# Designing a minibinder for a DinB superfamily protein

The target is a DinB superfamily protein from Bacteroidota.

Target sequence: MTSSELIVNEFKRRVFVESYSRIFKCLSMISDEELWFTPNKNTPSIGSLVLHLCGNGKQWIVCGIGSAADHRDRDREFEKHLNIKKSELVFVMENLKVQITEVLHSIKDEDLHQSKQIQGMDENVFSVLVHVLEHFSYHTGQITTLTKIITNKQTGYYQDIGL

Starting binder: RLDDFARRLAEAFEAFKNSGGSPDPKEALEEEIVELLVEYRADDDVDLEEFKELLKMIKEALQALRSNN

Folding the sequences together gives this model.
């Protein structure tokens, strides 16, 4: 297995299997109105965190590696979007998965060290993948905490394997 | 399978359209969209092109839901 195959497979496992499953579980536990709940002015809602994850993933991978035009408006990710429902957020996430998967299919070993400029930062293809992976995990933890605050229920991520 | 998911979506979408956007069929369509996306996502045997076709059908249903607001 090549280095590019290893990092691409790990990215898919951590983001599209683990983080996606956890986020979708949290979305199933809350109402459309609760998407936009904030415990205080300085804490983003679950809805905003999902939009933020998708905006980051699109900008860093689809635009940064894949050369799509970057039209991200980061500030709007943190506004209240009371007209946006869970069905729309799930669709945005699945559409992002398709777009990222198409980019991941094109990555070869020689591409991993290729320099990229993203959000004014010096990156390479390898560090972009690690960043988006880490970023999903970080905010999935926040979404999990907010879900427990809203519902006062366990999310049960490890129930199927007895942990 | 894509065929089963397409049939379930089409049935919920037709009920919504035939109701003229009544609240119960509208909510049922919204719930079916989420269920299909979650169920279909868990099936690693489905190829990328089939999944893109499902997403197109779901996008049409979402557009109809927004137009009924």
């Amino acid at each position: 297995m090549t280095s590019s195959e290893l990092i691409v497979n790990e990215f898919k496992r951590r983001v599209f299997v683990e983080s996606y499953s956890r986020i979708f579980k949290c979305l199933s536990m809350i109402s459309d109105e609760e998407l936009w709940f904030t415990p205080n002015k300085n804490t983003p809602s679950i809805g905003s965190l999902v939009l933020h994850l998708c905006g980051n993933g699109k900008q860093w991978i689809v635009c940064g590696i894949g050369s799509a035009a970057d039209h991200r408006d980061r500030d709007r990710e943190f506004e209240k979007h009371l007209n946006i429902k869970k069905s729309e957020l799930v669709f945005v996430m699945e559409n992002l998965k398709v777009q990222i998967t198409e980019v991941l299919h094109s990555i070869k070993d020689e591409d991993l060290h290729q320099s990229k400029q993203i959000q004014g930062m010096d990156e390479n293809v390898f560090s972009v993948l690690v960043h988006v992976l880490e970023h999903f995990s970080y905010h999935t933890g926040q979404i999990t905490t907010l879900t427990k605050i809203i519902t006062n229920k366990q999310t049960g991520y490890y129930q199927d394997i007895g942990l | 399978r894509l065929d089963d998911f397409a049939r379930r979506l089409a049935e919920a979408f037709e009920a919504f359209k035939n109701s003229g956007g009544s609240p119960d069929p509208k909510e049922a369509l919204e719930e079916e969209i989420v269920e299909l996306l979650v169920e279909y996502r868990a099936d690693d045997d489905v190829d990328l092109e089939e999944f893109k076709e499902l997403l197109k059908m779901i996008k049409e249903a979402l557009q109809a839901l927004r137009s009924n607001n």

Every structure and effect described here rests on computational prediction, not measurement.

## Step 1: L48Q

Is the L48Q variant predicted to bind at least as well as the starting design?

No, it falls short. The substitution replaces a hydrophobic leucine in binder helix 3 with polar glutamine. Neither design can be placed reliably on the target, so contacts cannot explain the loss.

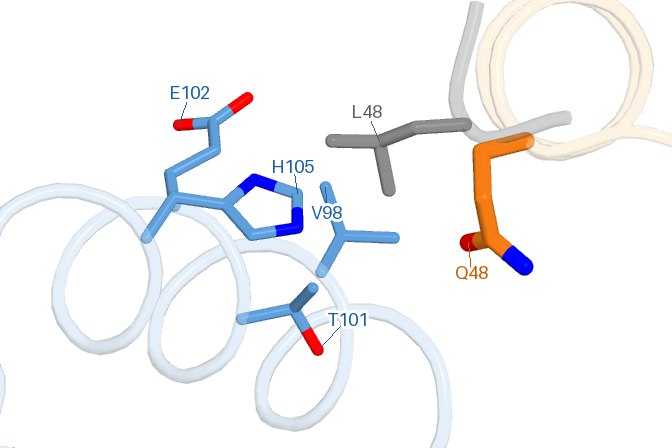
L48Q with target V98, T101, E102 and H105, showing the old side chain in gray, the new in orange and target residues in blue. Dashes in these pictures mark polar contacts in a single prediction; the text goes by what most predictions agree on, which may be fewer bonds.

## Step 2: R66H

Is the predicted effect of R66H on affinity positive, negative or null?

Negative. A long, charged arginine near the end of helix 3 becomes a shorter, mostly neutral histidine. The binder's placement remains uncertain, leaving the cause open.

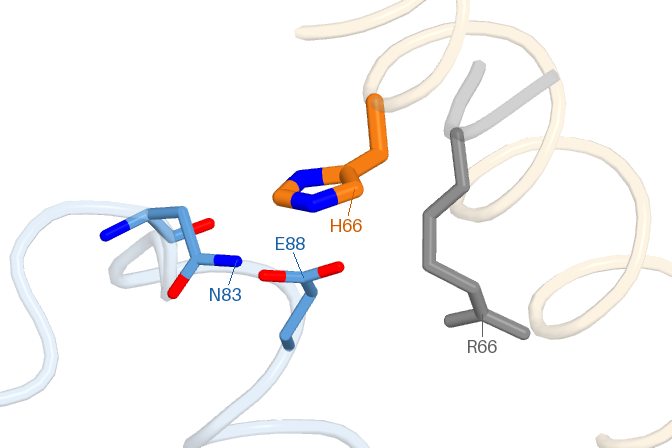
R66H with target N83 and E88.

## Step 3: R41A/L62V

Does R41A/L62V weaken or strengthen the modelled association?

It weakens it. Both substitutions shorten a side chain, in helices 2 and 3 respectively, and R41A also removes a charge. There is no dependable pose to interpret.

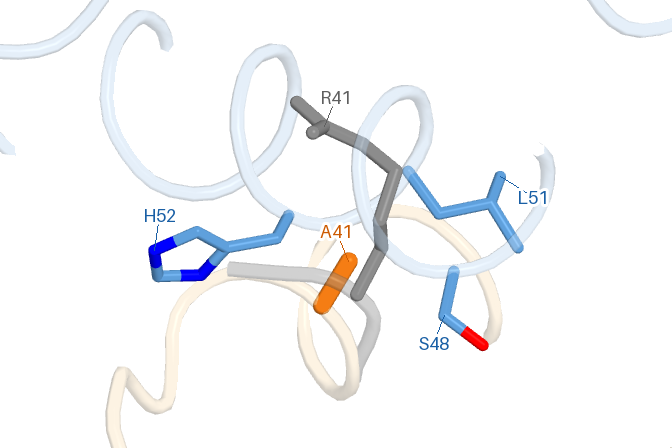
R41A with target S48, L51 and H52, the old binder overlaid on the new pose.

## Step 4: R41M/K52F

What is the expected effect of R41M/K52F on binding?

Negative. Two positive residues, in helices 2 and 3, become hydrophobic, again without a trustworthy interface to explain the result. The starting design remains the incumbent, the best so far.

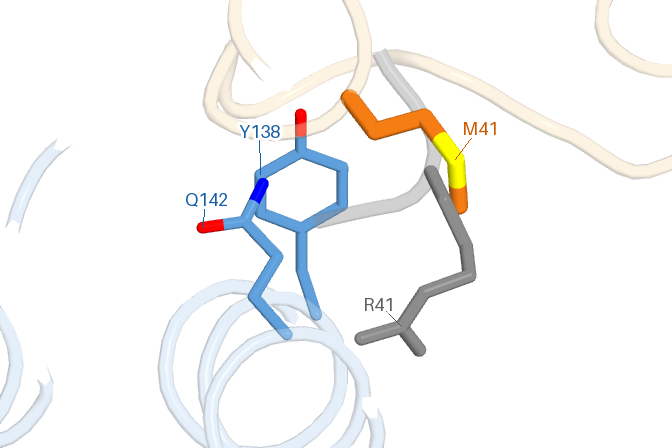
R41M with target Y138 and Q142, the old binder overlaid on the new pose.

## Step 5: E30H/Y40A

Is E30H/Y40A predicted to bind the target worse?

No, far better, and it becomes the incumbent. The binder now takes a well-defined pose. In helix 2, H30 rests against target K85 and hydrogen-bonds to target S87, while A40 makes no lasting contact. Histidine's compact, polar ring plausibly suits this polar spot. Removing the bulky tyrosine may also help, but this step cannot separate the two.

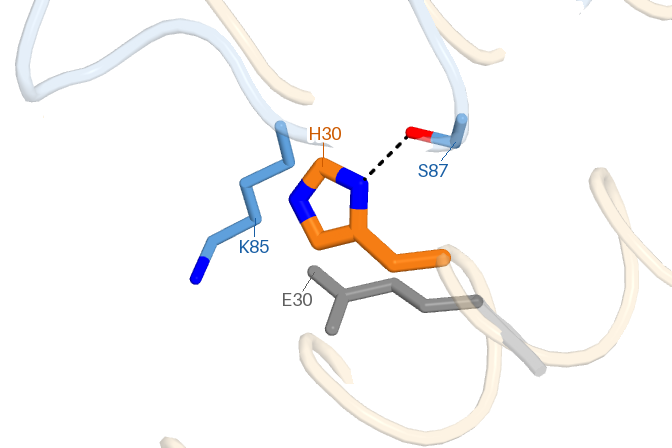
E30H with target K85 and S87.

## Step 6: L48R/I58L

Does L48R/I58L at least match the incumbent's predicted binding?

No, it falls far short. In helix 3, L48 lies against target V98, whereas R48 hydrogen-bonds to target H105 instead. Binder position 58 touches target F91 with either side chain. Losing the hydrophobic contact may be the cost, even though binder E49 no longer sits near the like-charged target E102.

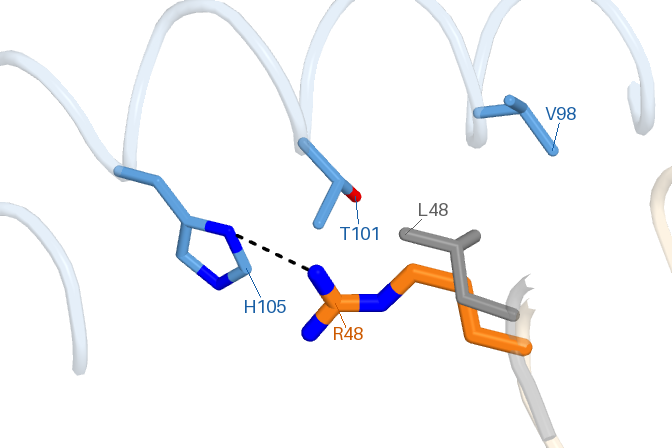
L48R with target V98, T101 and H105.

## Step 7: H30Y

Is the computed effect of H30Y on affinity positive, negative or null?

Strongly negative. The incumbent's H30 engages target K85 and S87, but with tyrosine there the binder has no reliable pose. An aromatic ring with a hydrogen-bonding group is apparently not enough, perhaps because tyrosine is longer and holds that group elsewhere.

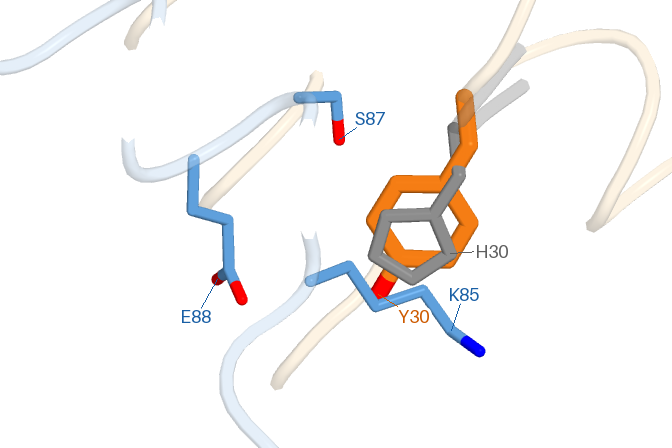
H30Y with target K85, S87 and E88.

## Step 8: E27L/K59F

Does E27L/K59F weaken or strengthen the predicted association?

It weakens it greatly. In helix 2, E27 forms a salt bridge with target K85, though it also lies near the negative target D32. In helix 3, K59 leans on target F91. The pose shifts and neither replacement keeps a steady contact, so the added hydrophobic side chains find no partner.

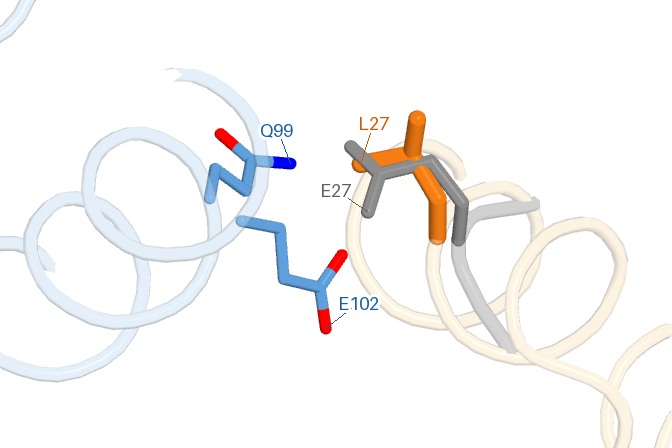
E27L with target Q99 and E102, the old binder overlaid on the new pose.

## Step 9: E27D/R41K

Briefly, what does E27D/R41K do to modelled binding?

It harms it badly. Both charges are preserved, yet the pose becomes uncertain. In the incumbent, E27 pairs with target K85, while R41 hydrogen-bonds to the backbone of target F16, touches target F24 and forms a salt bridge with target E94. Reach and shape therefore seem to matter at one or both positions.

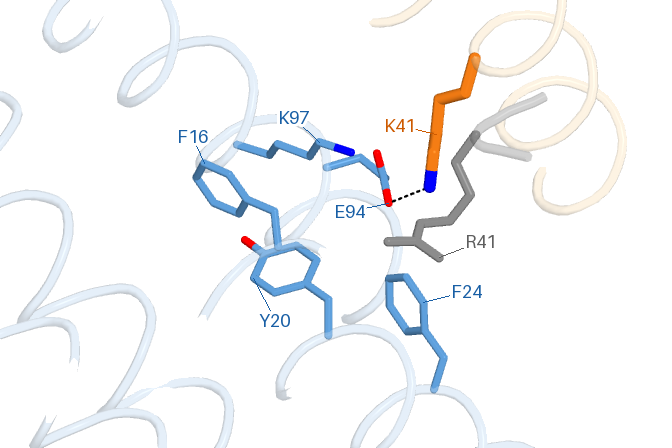
R41K with target F16, Y20, F24, E94 and K97.

## Step 10: F51R

Is the F51R variant expected to bind worse?

No, better, and F51R is carried forward. In helix 3, F51 sits against target E94 and V98, whereas R51 only grazes V98. The gains appear in helix 2: binder V38 meets target F24, and binder R41 gains a hydrogen bond to target S21 while losing its salt bridge with E94. Removing the ring may let that helix settle more favorably.

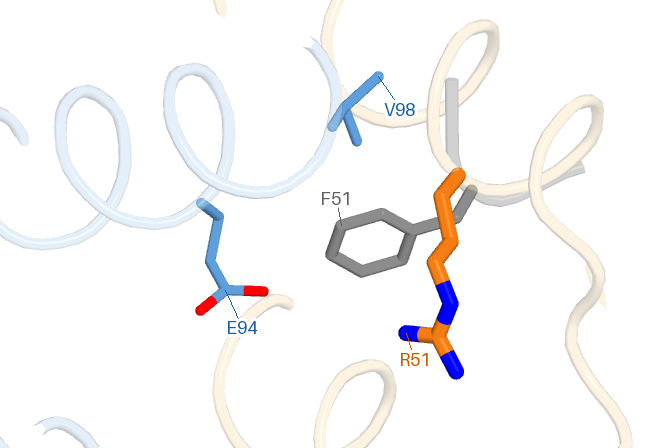
F51R with target E94 and V98.

## Step 11: V34Y/L55Q

Does V34Y/L55Q clear the bar set by the new incumbent's predicted binding?

No, it falls short. Binder V34, in helix 2, touches target K86 and S87, and L55, in helix 3, nestles among target F91, E94, N95 and V98. The variant docks differently, with Y34 on target V92 and Q55 against target F91 and E88, hydrogen-bonding to the latter. Extra bulk at 34 or polarity at 55 could disfavor the earlier arrangement.

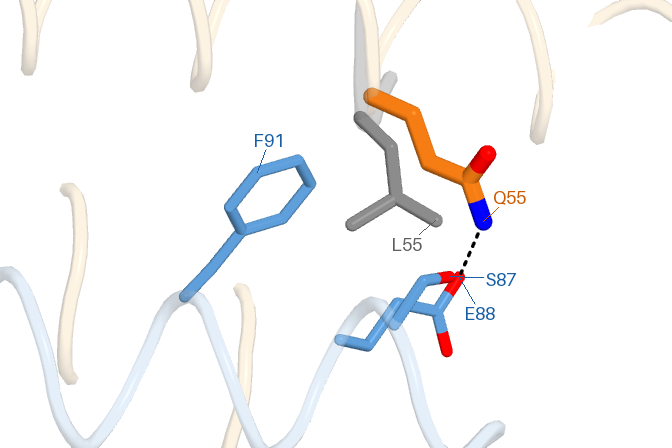
L55Q with target S87, E88 and F91, the old binder overlaid on the new pose.

## Step 12: L48Y/L62R

Is the effect of L48Y/L62R on predicted affinity positive, negative or null?

Strongly negative. These helix 3 leucines cover opposite ends of the site, L48 on target V98 and L62 on target S87, E88 and F91. With a large ring and a long charged chain in their places, no clear pose emerges, suggesting that at least one fits poorly.

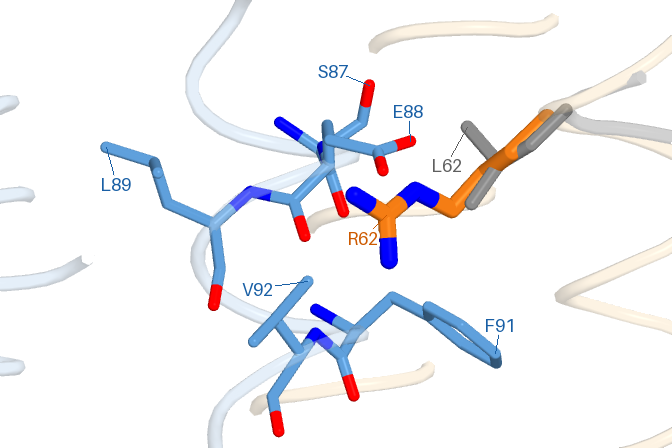
L62R with target S87, E88, L89, F91 and V92, the variant overlaid on the earlier pose.

## Step 13: L48N/L55H

Does L48N/L55H weaken or strengthen the computed association?

It weakens it sharply. N48 merely brushes target V98 and E102, and H55 keeps target F91 and E94 but loses N95 and V98. Binder V38 also leaves target F24, although R41 regains its salt bridge with target E94. Taking both leucines off the hydrophobic V98 is a likely cost.

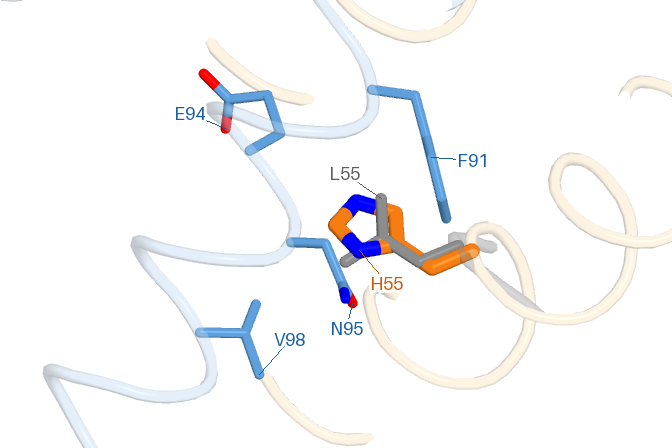
L55H with target F91, E94, N95 and V98.

## Step 14: E27N/L37A

In short, what is the predicted effect of E27N/L37A on binding?

Very negative. Binder E27 lies near target D32, and N27 removes that like-charge pairing without making a steady contact. In helix 2, L37 covers target V90, F91 and E94, while A37 touches target F24 and V90 in a shifted pose. Binder I33 and V34 gain contacts, but R41 loses target S21, F24 and E94. Leucine's bulk may help hold the helix in position.

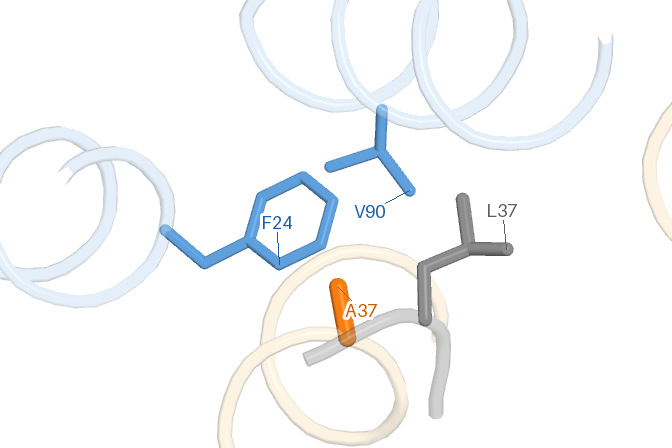
L37A with target F24 and V90, the old binder overlaid on the new pose.

## Step 15: H30Y/R41L

Is H30Y/R41L predicted to bind worse?

Yes, far worse. The variant replaces the side chains that hydrogen-bond to target S87 (H30) and to target F16 and S21 (R41), and it cannot be placed with confidence. H30Y alone upsets the pose in step 7, so leucine's share is unclear.

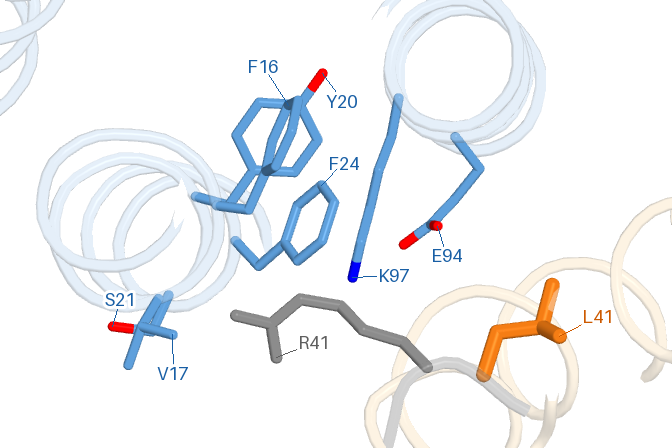
R41L with target F16, Y20, S21, F24 and E94.

## Step 16: R41V

Is R41V expected to bind at least as well as the incumbent?

No, it falls far below it. V41 still touches target F24 and E94, but loses arginine's contact with target Y20 and its hydrogen bonds to target S21 and the F16 backbone. A new salt bridge between binder R51 and target E94 does not compensate. This lone substitution suggests that position 41 needs reach and hydrogen bonding.

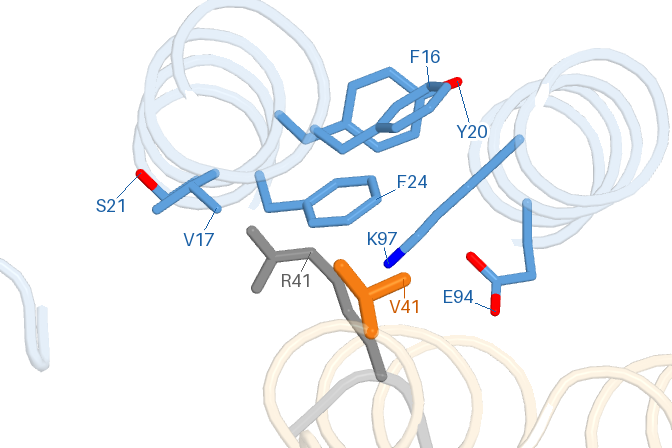
R41V with target F16, Y20, S21, F24 and E94.

## Step 17: H30E

Is the modelled effect of H30E on affinity positive, negative or null?

Strongly negative. Restoring the original glutamate keeps contact with target K85, but loses the hydrogen bond to target S87 and puts a negative charge near target D32. Both plausibly hurt, even though binder E27 is no longer near D32. This reversal shows that H30 itself contributes in the current design.

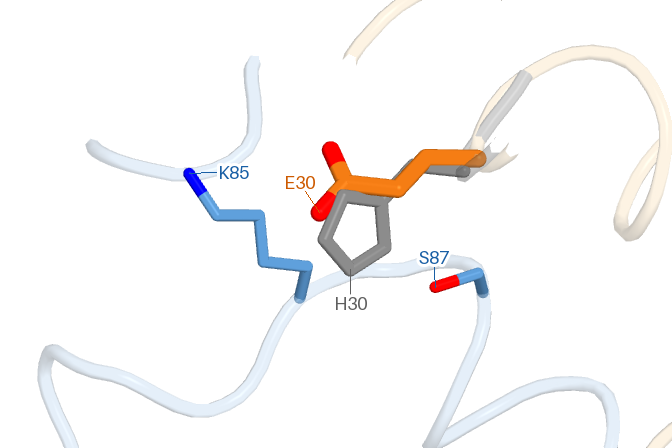
H30E with target K85 and S87.

## Step 18: I33T/L48T

Does I33T/L48T weaken or strengthen the predicted association?

It weakens it greatly. Binder I33, in helix 2, rests on target S87, and L48 on target V98. With threonines the pose is unresolved, perhaps because these smaller, more polar side chains offer too little packing surface.

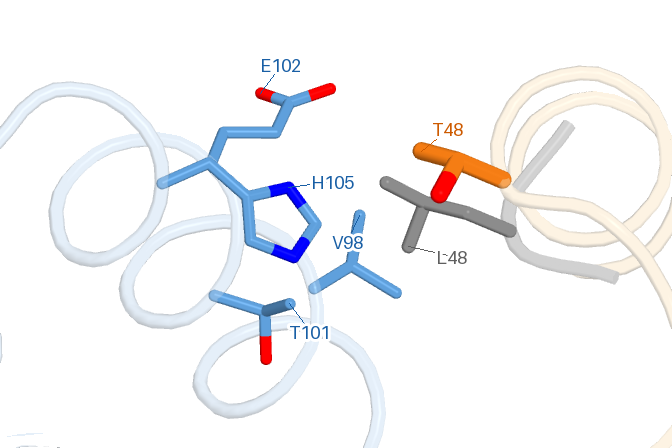
L48T with target V98, T101, E102 and H105.

## Step 19: R41H/I58V

What is the expected effect of R41H/I58V on binding?

Positive, and both substitutions are kept. Like arginine, H41 hydrogen-bonds to the target F16 backbone and touches target Y20, F24 and E94. It gives up the bond to target S21, but adds packing against target F16 and K97 and hydrogen bonds to E94 and K97. V58 retains isoleucine's contact with target F91. Meanwhile, binder L37 leaves target E94, and binder R51 comes near the like-charged K97.

Histidine's ring seems well suited to this mix of aromatic and charged neighbors, though neither substitution is tested alone.

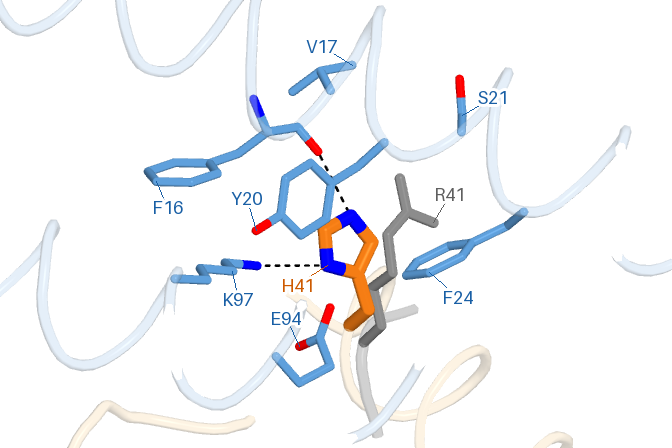
R41H with target F16, Y20, S21, F24, E94 and K97.

## What does this target want from a binder?

The best design carries E30H/Y40A/R41H/F51R/I58V. It has a confidently modelled interface and is predicted to bind far better than the start.

Final binder: RLDDFARRLAEAFEAFKNSGGSPDPKEALHEEIVELLVEAHADDDVDLEERKELLKMVKEALQALRSNN

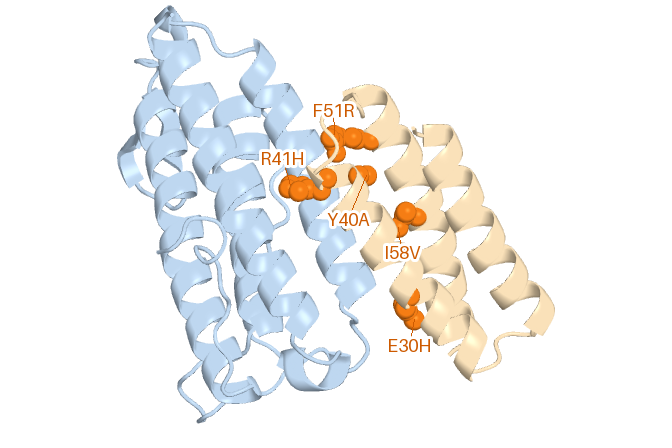
The final complex, with the target pale blue, the binder pale orange and side chains that differ from the start as orange spheres.

The predictions favor a hydrophobic face, formed by binder helices 2 and 3, laid over target V90, F91 and V98. Binder L37, L48, L55 and L62 supply much of it, with V58 and K59 also on target F91, I33 and V34 on target S87, and V38 on target F24. At the margins, binder K52 and R66 form salt bridges with target E102 and E88, respectively.

They also favor two polar anchors. Binder position 30 does best with histidine, against target K85 and S87. Position 41 does best with a flat, hydrogen-bonding group that reaches the target F16 backbone: arginine or, alongside V58, histidine. At position 51, arginine is preferred to phenylalanine despite touching the target less.

The predictions argue against tyrosine or glutamate at binder position 30 and valine at 41. They also discourage replacing the interface leucines with smaller, polar or charged residues, though that evidence comes mostly from paired substitutions. A new hydrogen bond or salt bridge is not expected to make up for losing that packing.